Redesigning an antibody Fv against an arsenate reductase

An exposed valine, set in a strand among acidic neighbours, marks this site on the target, a glutaredoxin-coupled arsenate reductase from Gammaproteobacteria. Every structure and binding effect here is inferred by computation rather than observed.

Target: MKIYFNPNCSKCRHAVAQLDENGTEYEVVRYLEDPISPAEVSDLIDMLADPLEDLVRKDQHFRDLGLVASDYLTKEAVVSLLSTHPKLMQRPIIVRDGVAAIARTPEKVEELAS

Starting Fv: VH: QVQLQESGGGLVNLGGSMTLSCVASGFKSFTSAMSWVRQTPEKTLELVAAIKNNEGETYYPDTLKGRVTISRDNAKKTLYLQMSSLNFEDTALYYCARPLVFPLPFAYWGQGTTVTVSS VL: DIELTQSPPSLPVSLGDQVSISCRSSQSVLRDEGSSFLHWYLQKPGQSPKLVIYKVKNRFSGVPDRFSGSGSGTDFTLKISRVAAEDLGLYFCSQTVQYPWTFGSGTKLEIK

Backbone model:
Amino acid sequence: MKIYFNPNCSKCRHAVAQLDENGTEYEVVRYLEDPISPAEVSDLIDMLADPLEDLVRKDQHFRDLGLVASDYLTKEAVVSLLSTHPKLMQRPIIVRDGVAAIARTPEKVEELAS
Amino acid sequence: QVQLQESGGGLVNLGGSMTLSCVASGFKSFTSAMSWVRQTPEKTLELVAAIKNNEGETYYPDTLKGRVTISRDNAKKTLYLQMSSLNFEDTALYYCARPLVFPLPFAYWGQGTTVTVSS
Amino acid sequence: DIELTQSPPSLPVSLGDQVSISCRSSQSVLRDEGSSFLHWYLQKPGQSPKLVIYKVKNRFSGVPDRFSGSGSGTDFTLKISRVAAEDLGLYFCSQTVQYPWTFGSGTKLEIK
């Protein structure tokens, strides 16, 4: 099991705390410190259970770059964006048994951990 | 090791009622989406009912609405299917099933429990 | 409801053959504007269905690389490049884009 983790994100810290409490073993991927390749982003998208558009954060950074959400509905567009702007990737992402999901709730973390 | 085990099947009279159970083991908690899927004697697979976590939103196919109810007891890690007004088309092998993560397909299946409707 | 039609209904083979199984949906299985949620199961005799391929082309954990999936729109294919004895059984396609989640009519892969 892998978790794509940002230590400054409260949802990431809550997810790790929940996995630790349950005794679940996992590998931390610090994707902002050790950049992930376009190929790795592509693999995440292929495995993703969630809608593709949810993988892109539409926060103040997204708006400051002048981006438009409707431009990022295809795999190729999202790979290009997240490869150059990894801070826009939604987190945490848990990967288990070839499946990836955005795990921002305790219920989602439990679903992937069981 | 994660396992699902169905029970409560058997012979039932036309128009009768029964309740099926599915016990989950090897899960740390029992909060995921769950479903009942049946396989007819012709090997056709059909969704019978689905329930989201926390006894949340349920789904029933239009052809089964009003005579089936899915429920769960998270403390007992048990899923239930209540069926009434049984007809010959309800004769099937009944599975409980769970996706690895919703809405991906079912990764966990039980062994099934057989329901046979007779006159 | 989304109807899934498989062909052929029965596929007699020799071990080592390359085979293809077709699945056609009555309407789109795209979830939102993203990916097709079209999947494949294998049910071996006396067993429960087991997941083989999810989201058109992704092999589930433990599935050998001789299995591949492809397709778009409403037409999808499961391919086995070298059929092994453990690949024999009943194949179902399935969609999870909308309720009711539905299953294909089935394709039986069996020895000639």

Numbering runs sequentially along each chain. Binder residues are labelled heavy or light, and unlabelled residues belong to the target.

The valine is Val99. Heavy Leu100 and Leu104, in CDR-H3, rest against it, as does light Tyr54. The heavy chain also reaches Glu110, Glu111 and the terminal Ser114, while CDR-L2 meets Asp46. The best design so far is the baseline, and each new design is built on it.

In the light p.Asp32Glu + p.Phe60Leu design, predicted binding is far weaker than in the baseline. The original residues only graze Pro51 and Asp97, yet the variant cannot be reliably placed on the target. Such faint contacts do not explain the drop.

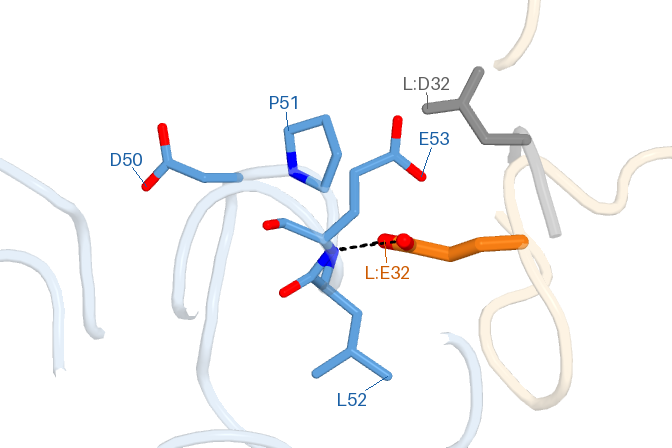
Light p.Asp32Glu near Asp50 to Glu53, with the old side chain gray, the new one orange and target residues blue. Each close-up shows one of several predicted models, with close polar atoms joined by dashes; the discussion ignores those that don't recur across predictions.

Introducing heavy p.Leu100Arg + light p.Arg31Gln greatly raises predicted affinity, and both are kept. Where leucine only touches Val99, arginine adds a salt bridge to Asp97 and hydrogen bonds to the backbone of Glu111, Leu112 and Ser114. These plausibly outweigh repulsion from nearby Arg96. Light Gln31 only skims Ala49 to Pro51, though its share cannot be separated.

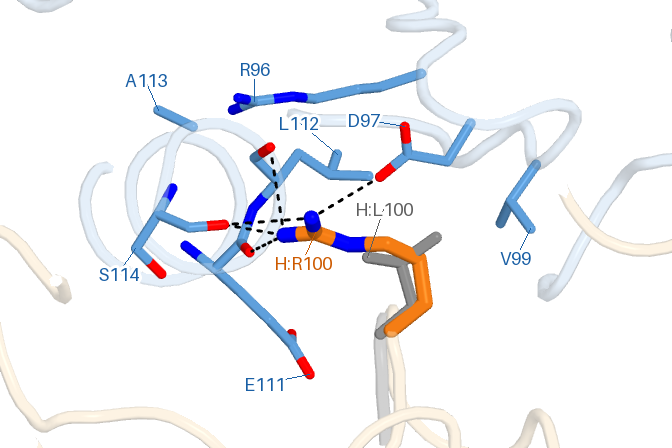
Heavy p.Leu100Arg among Arg96, Asp97, Val99 and Glu111 to Ser114.

Heavy p.Ala107Gln + light p.Gln31Arg gives a much weaker predicted hit. Neither new side chain settles against the target, and heavy Arg100 loses its Asp97 packing and Glu111 bond, so the harm may be indirect.

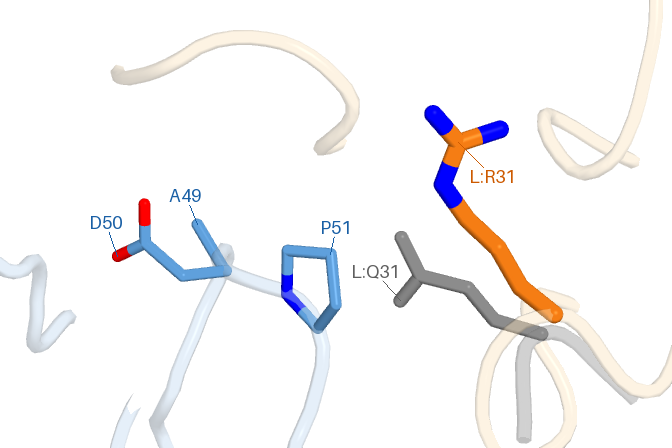
Light p.Gln31Arg near Ala49, Asp50 and Pro51.

Against the baseline, light p.Asp32Val + p.Asn58Lys is predicted to leave a far poorer binder. Valine cannot make the aspartate's hydrogen bond to the Leu52 backbone. Lysine keeps the asparagine's contacts with Asp46 but gains no salt bridge, and light Lys55 loses its bond to that residue's backbone.

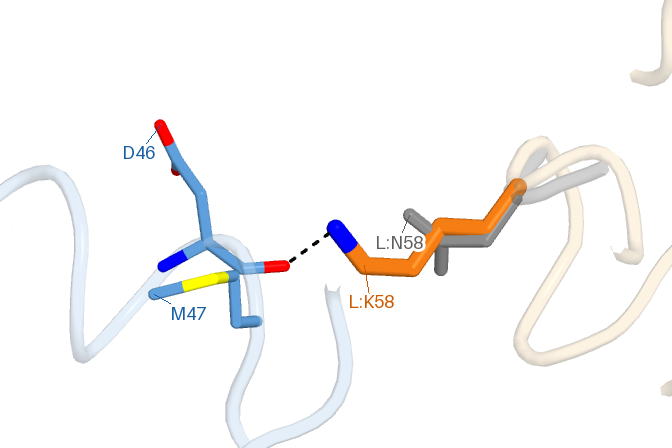
Light p.Asn58Lys beside Asp46 and Met47, with the old binder laid onto the new pose.

Heavy p.Pro103Phe + light p.Phe60Tyr makes for a much worse binder in the model. The original residues lie against Ala49 and Asp97 respectively, and the variant finds no dependable placement. Removing the proline may reshape CDR-H3, but either mutation could be responsible.

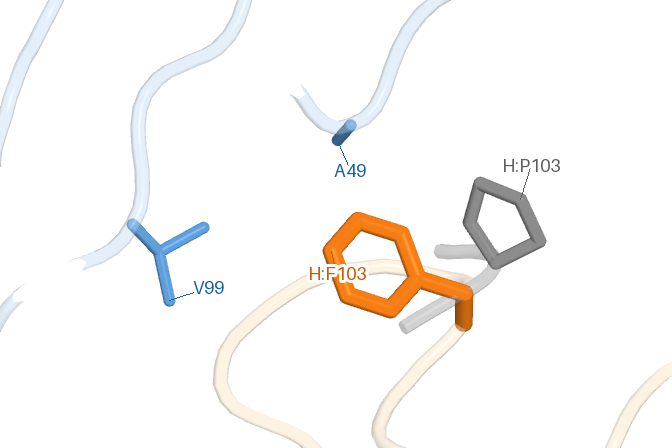
Heavy p.Pro103Phe near Ala49 and Val99.

With heavy p.Val101Pro + light p.Asn58Ser in place, the binder is expected to underperform the baseline badly. Heavy Val101 nestles among Ala101, Lys108, Glu111 and Leu112, while light Asn58 holds Asp46. The variant's placement is uncertain, perhaps because proline restricts the loop's backbone.

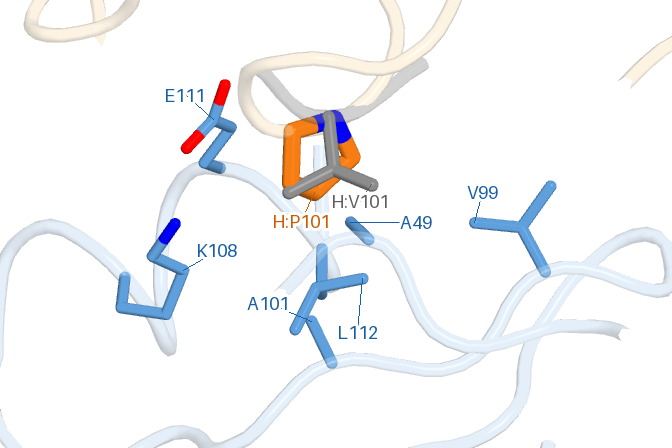
Heavy p.Val101Pro near Ala101, Lys108, Glu111 and Leu112, with the variant laid onto the earlier pose.

In the heavy p.Thr31Asp + light p.Lys57Arg design, computed binding is far weaker. Arginine keeps the lysine's charge but not its salt bridge to Asp46. The aspartate drifts from Glu110 toward Glu107, and probably suits neither acid.

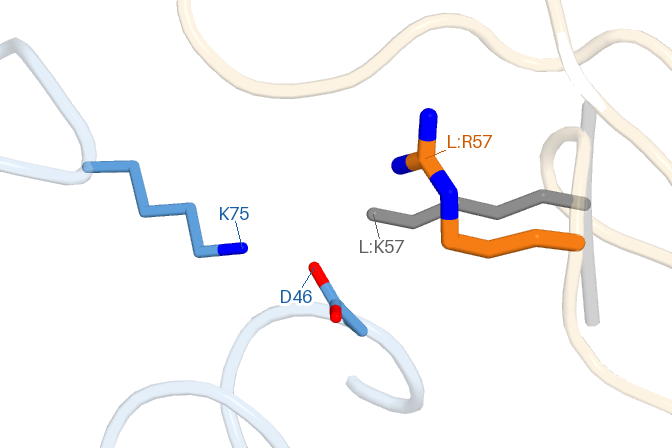
Light p.Lys57Arg near Asp46 and Lys75.

Introducing heavy p.Val101Glu + light p.Ser61Ala sharply lowers predicted affinity. No trustworthy complex emerges. Glutamate would bring a negative charge into the valine's partly nonpolar niche beside Glu111, and alanine removes a hydroxyl next to Asp97.

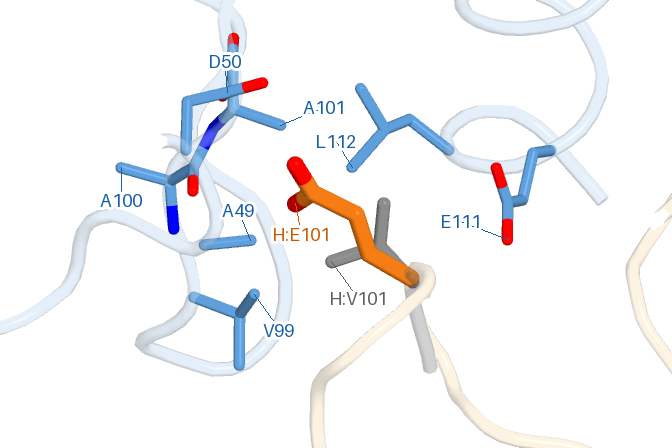
Heavy p.Val101Glu near Val99, Ala101, Glu111 and Leu112, with the variant laid onto the earlier pose.

Light p.Asp32Phe + p.Glu33Pro gives a stronger predicted hit and becomes the baseline. Phenylalanine trades the Leu52 hydrogen bond for packing against Asp50 and Pro51, while proline gives up the glutamate's contact with Thr74. Aromatic rings pair well with proline, and shedding two negative charges may also help near this acidic loop. Elsewhere, heavy Thr31 gains a hydrogen bond to Glu110.

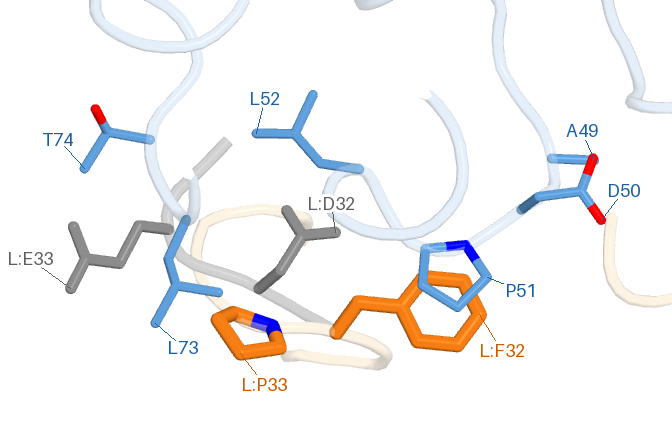
Light p.Asp32Phe + p.Glu33Pro near Ala49 to Leu52, Leu73 and Thr74.

Against this baseline, light p.Phe32Val + p.Asn58Ser is predicted to leave a much poorer binder. Valine seems too short to reach Asp50 and Pro51. Serine retains the bond to the Asp46 backbone, without the asparagine's packing.

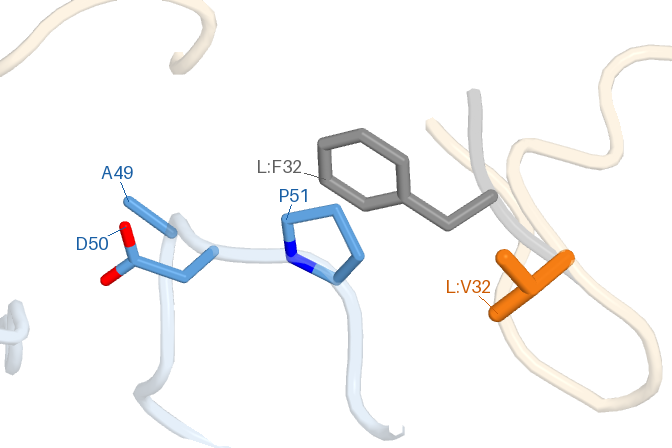
Light p.Phe32Val near Ala49, Asp50 and Pro51.

Heavy p.Arg100Leu + light p.Phe32Ser makes for a far worse modelled binder. Leucine keeps only the Val99 contact, forfeiting the salt bridge and backbone bonds. Serine touches Pro51 and bonds to the Leu52 backbone, but leaves Asp50.

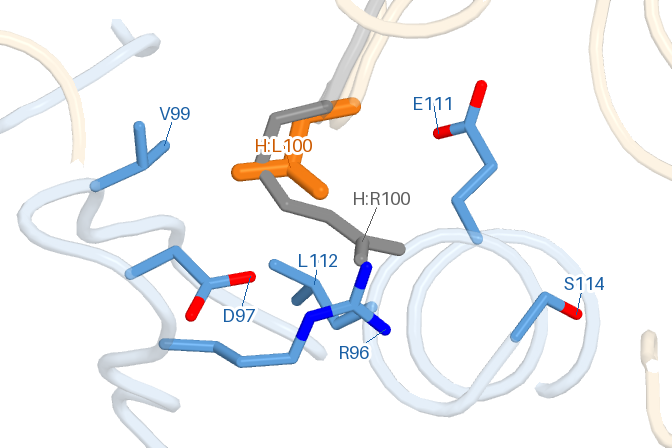
Heavy p.Arg100Leu near Asp97, Val99, Glu111, Leu112 and Ser114.

With heavy p.Arg100Val + p.Tyr108Asn in place, the binder is expected to fall far short of the baseline. Valine likewise reaches only Val99, and asparagine loses the tyrosine's hydrogen bond to Asp97. That aspartate is thus stripped of both heavy-chain partners.

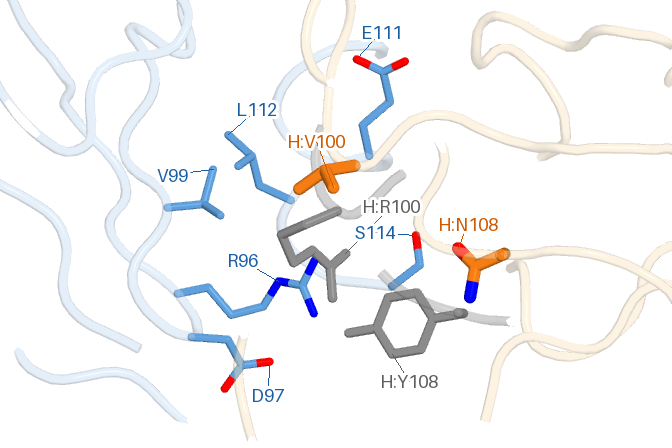
Heavy p.Arg100Val + p.Tyr108Asn near Arg96, Asp97 and Val99.

In the heavy p.Ser32Thr + light p.Phe32Leu design, predicted binding is much weaker. Threonine sits more closely against Glu110 and Glu111, but heavy Ser29 and Thr31 lose their packing on Glu110. Leucine leaves Asp50 and Pro51 for Glu53, suggesting that hydrophobicity alone cannot replace the ring.

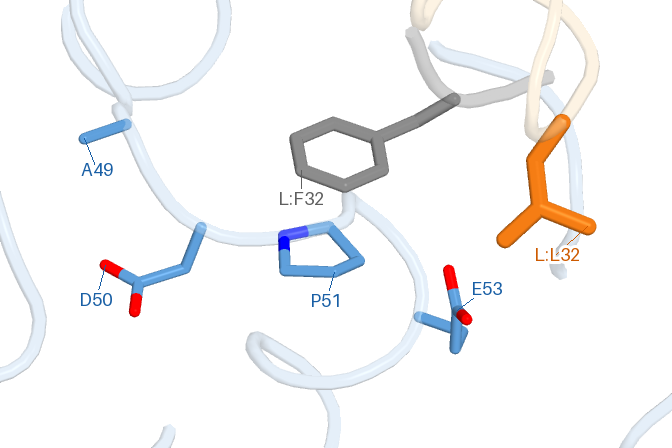
Light p.Phe32Leu near Asp50, Pro51 and Glu53.

Introducing heavy p.Thr31Ile + p.Leu104Phe greatly lowers computed affinity. Isoleucine spreads over Pro106, Glu107 and Glu110 but loses the threonine's hydrogen bond. Phenylalanine adds Leu48 to the leucine's Ala49 and Val99 contacts. The extra bulk may shift the fit, since heavy Arg100 no longer lies against Asp97, nor light Phe32 against Asp50.

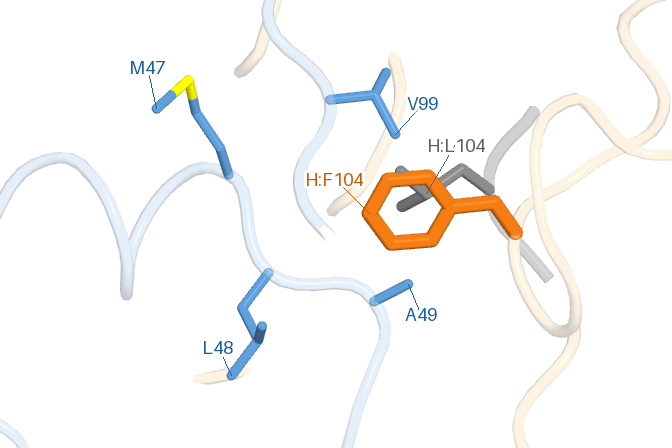
Heavy p.Leu104Phe near Met47, Leu48, Ala49 and Val99.

Heavy p.Phe102Met + light p.Phe32Met gives a far weaker predicted hit. Heavy Met102 preserves the main-chain bond to Glu111. Light Met32, like leucine, abandons Asp50 and Pro51 for Glu53, and heavy Thr31 lets go of Glu110.

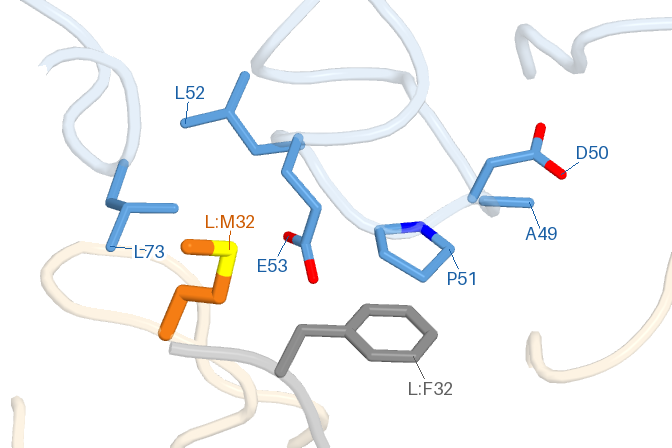
Light p.Phe32Met near Asp50, Pro51 and Glu53.

Against the baseline, light p.Asn58Ser + p.Ser61Gly is predicted to leave a better binder, and both are kept. Light Ser58 retains the Asp46 backbone bond, while glycine swaps packing on Asp97 for a hydrogen bond between main chains, perhaps through added flexibility. The same serine appears in two earlier losses, which points toward its partner mutations there without proving their role.

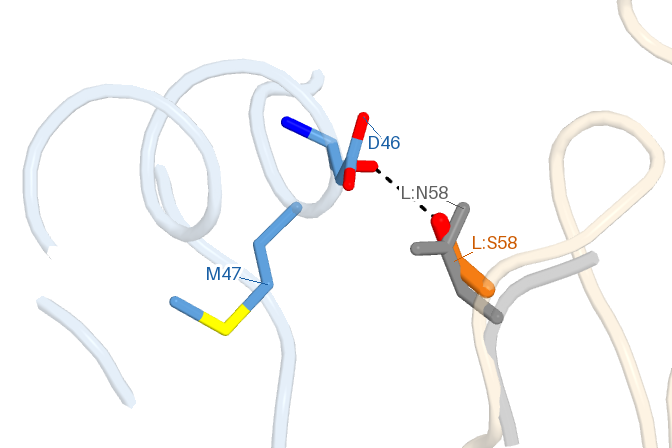
Light p.Asn58Ser beside Asp46 and Met47.

Heavy p.Arg100Ile + p.Phe102Lys makes for a much worse predicted binder. Isoleucine contacts Arg96 and Val99 but cannot supply the arginine's polar bonds. Lysine loses the main-chain bond to Glu111 and forms no salt bridge in return.

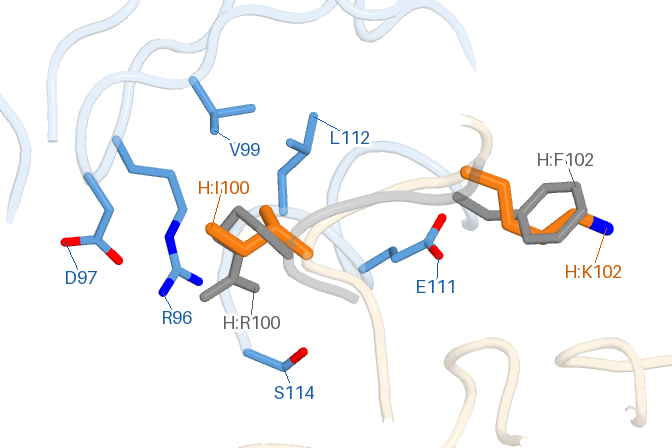
Heavy p.Arg100Ile + p.Phe102Lys near Asp97, Val99, Glu111 and Ser114.

The best design overall carries heavy p.Leu100Arg with light p.Arg31Gln + p.Asp32Phe + p.Glu33Pro + p.Asn58Ser + p.Ser61Gly. Its interface is confidently modelled, and its predicted binding far exceeds that of the starting Fv.

Final Fv: VH: QVQLQESGGGLVNLGGSMTLSCVASGFKSFTSAMSWVRQTPEKTLELVAAIKNNEGETYYPDTLKGRVTISRDNAKKTLYLQMSSLNFEDTALYYCARPRVFPLPFAYWGQGTTVTVSS VL: DIELTQSPPSLPVSLGDQVSISCRSSQSVLQFPGSSFLHWYLQKPGQSPKLVIYKVKSRFGGVPDRFSGSGSGTDFTLKISRVAAEDLGLYFCSQTVQYPWTFGSGTKLEIK

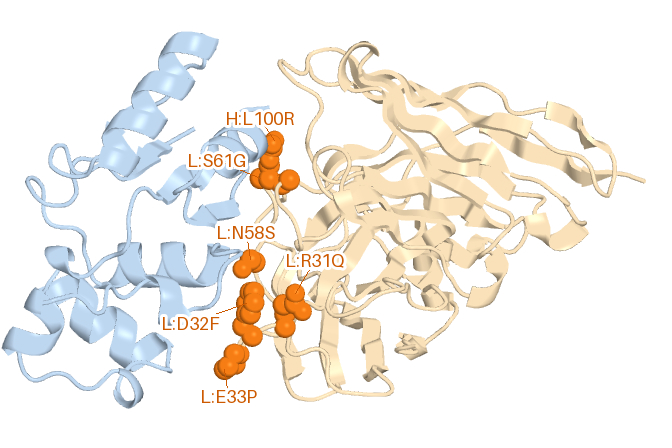
The final complex, with the target pale blue, the binder pale orange and side chains that differ from the start as orange spheres.

Because mutations come in pairs, advice on any single position remains an inference. The predictions favor arginine at heavy 100, long enough to cross Val99 and bond to both Asp97 and the target's terminal backbone. Around it, they favor modest nonpolar side chains at heavy 101 and 104, proline at heavy 103, and tyrosine at heavy 108 for Asp97. Heavy Arg98 and Phe102 hold Glu111, and heavy Ser29 offers Glu110 a hydroxyl.

On the light chain, they favor phenylalanine at 32 against Asp50 and Pro51, followed by proline. Light Tyr54 and Phe60 cover Val99, light Lys55 and Ser58 bond to the backbone around Asp46, and light Lys57 pairs with its charge. Light Gly61 meets the Asp97 backbone.

The predictions disfavor aliphatic residues at heavy 100, non-aromatic replacements for light Phe32, new acids near Glu110 and Glu111, and added bulk or proline swaps in CDR-H3.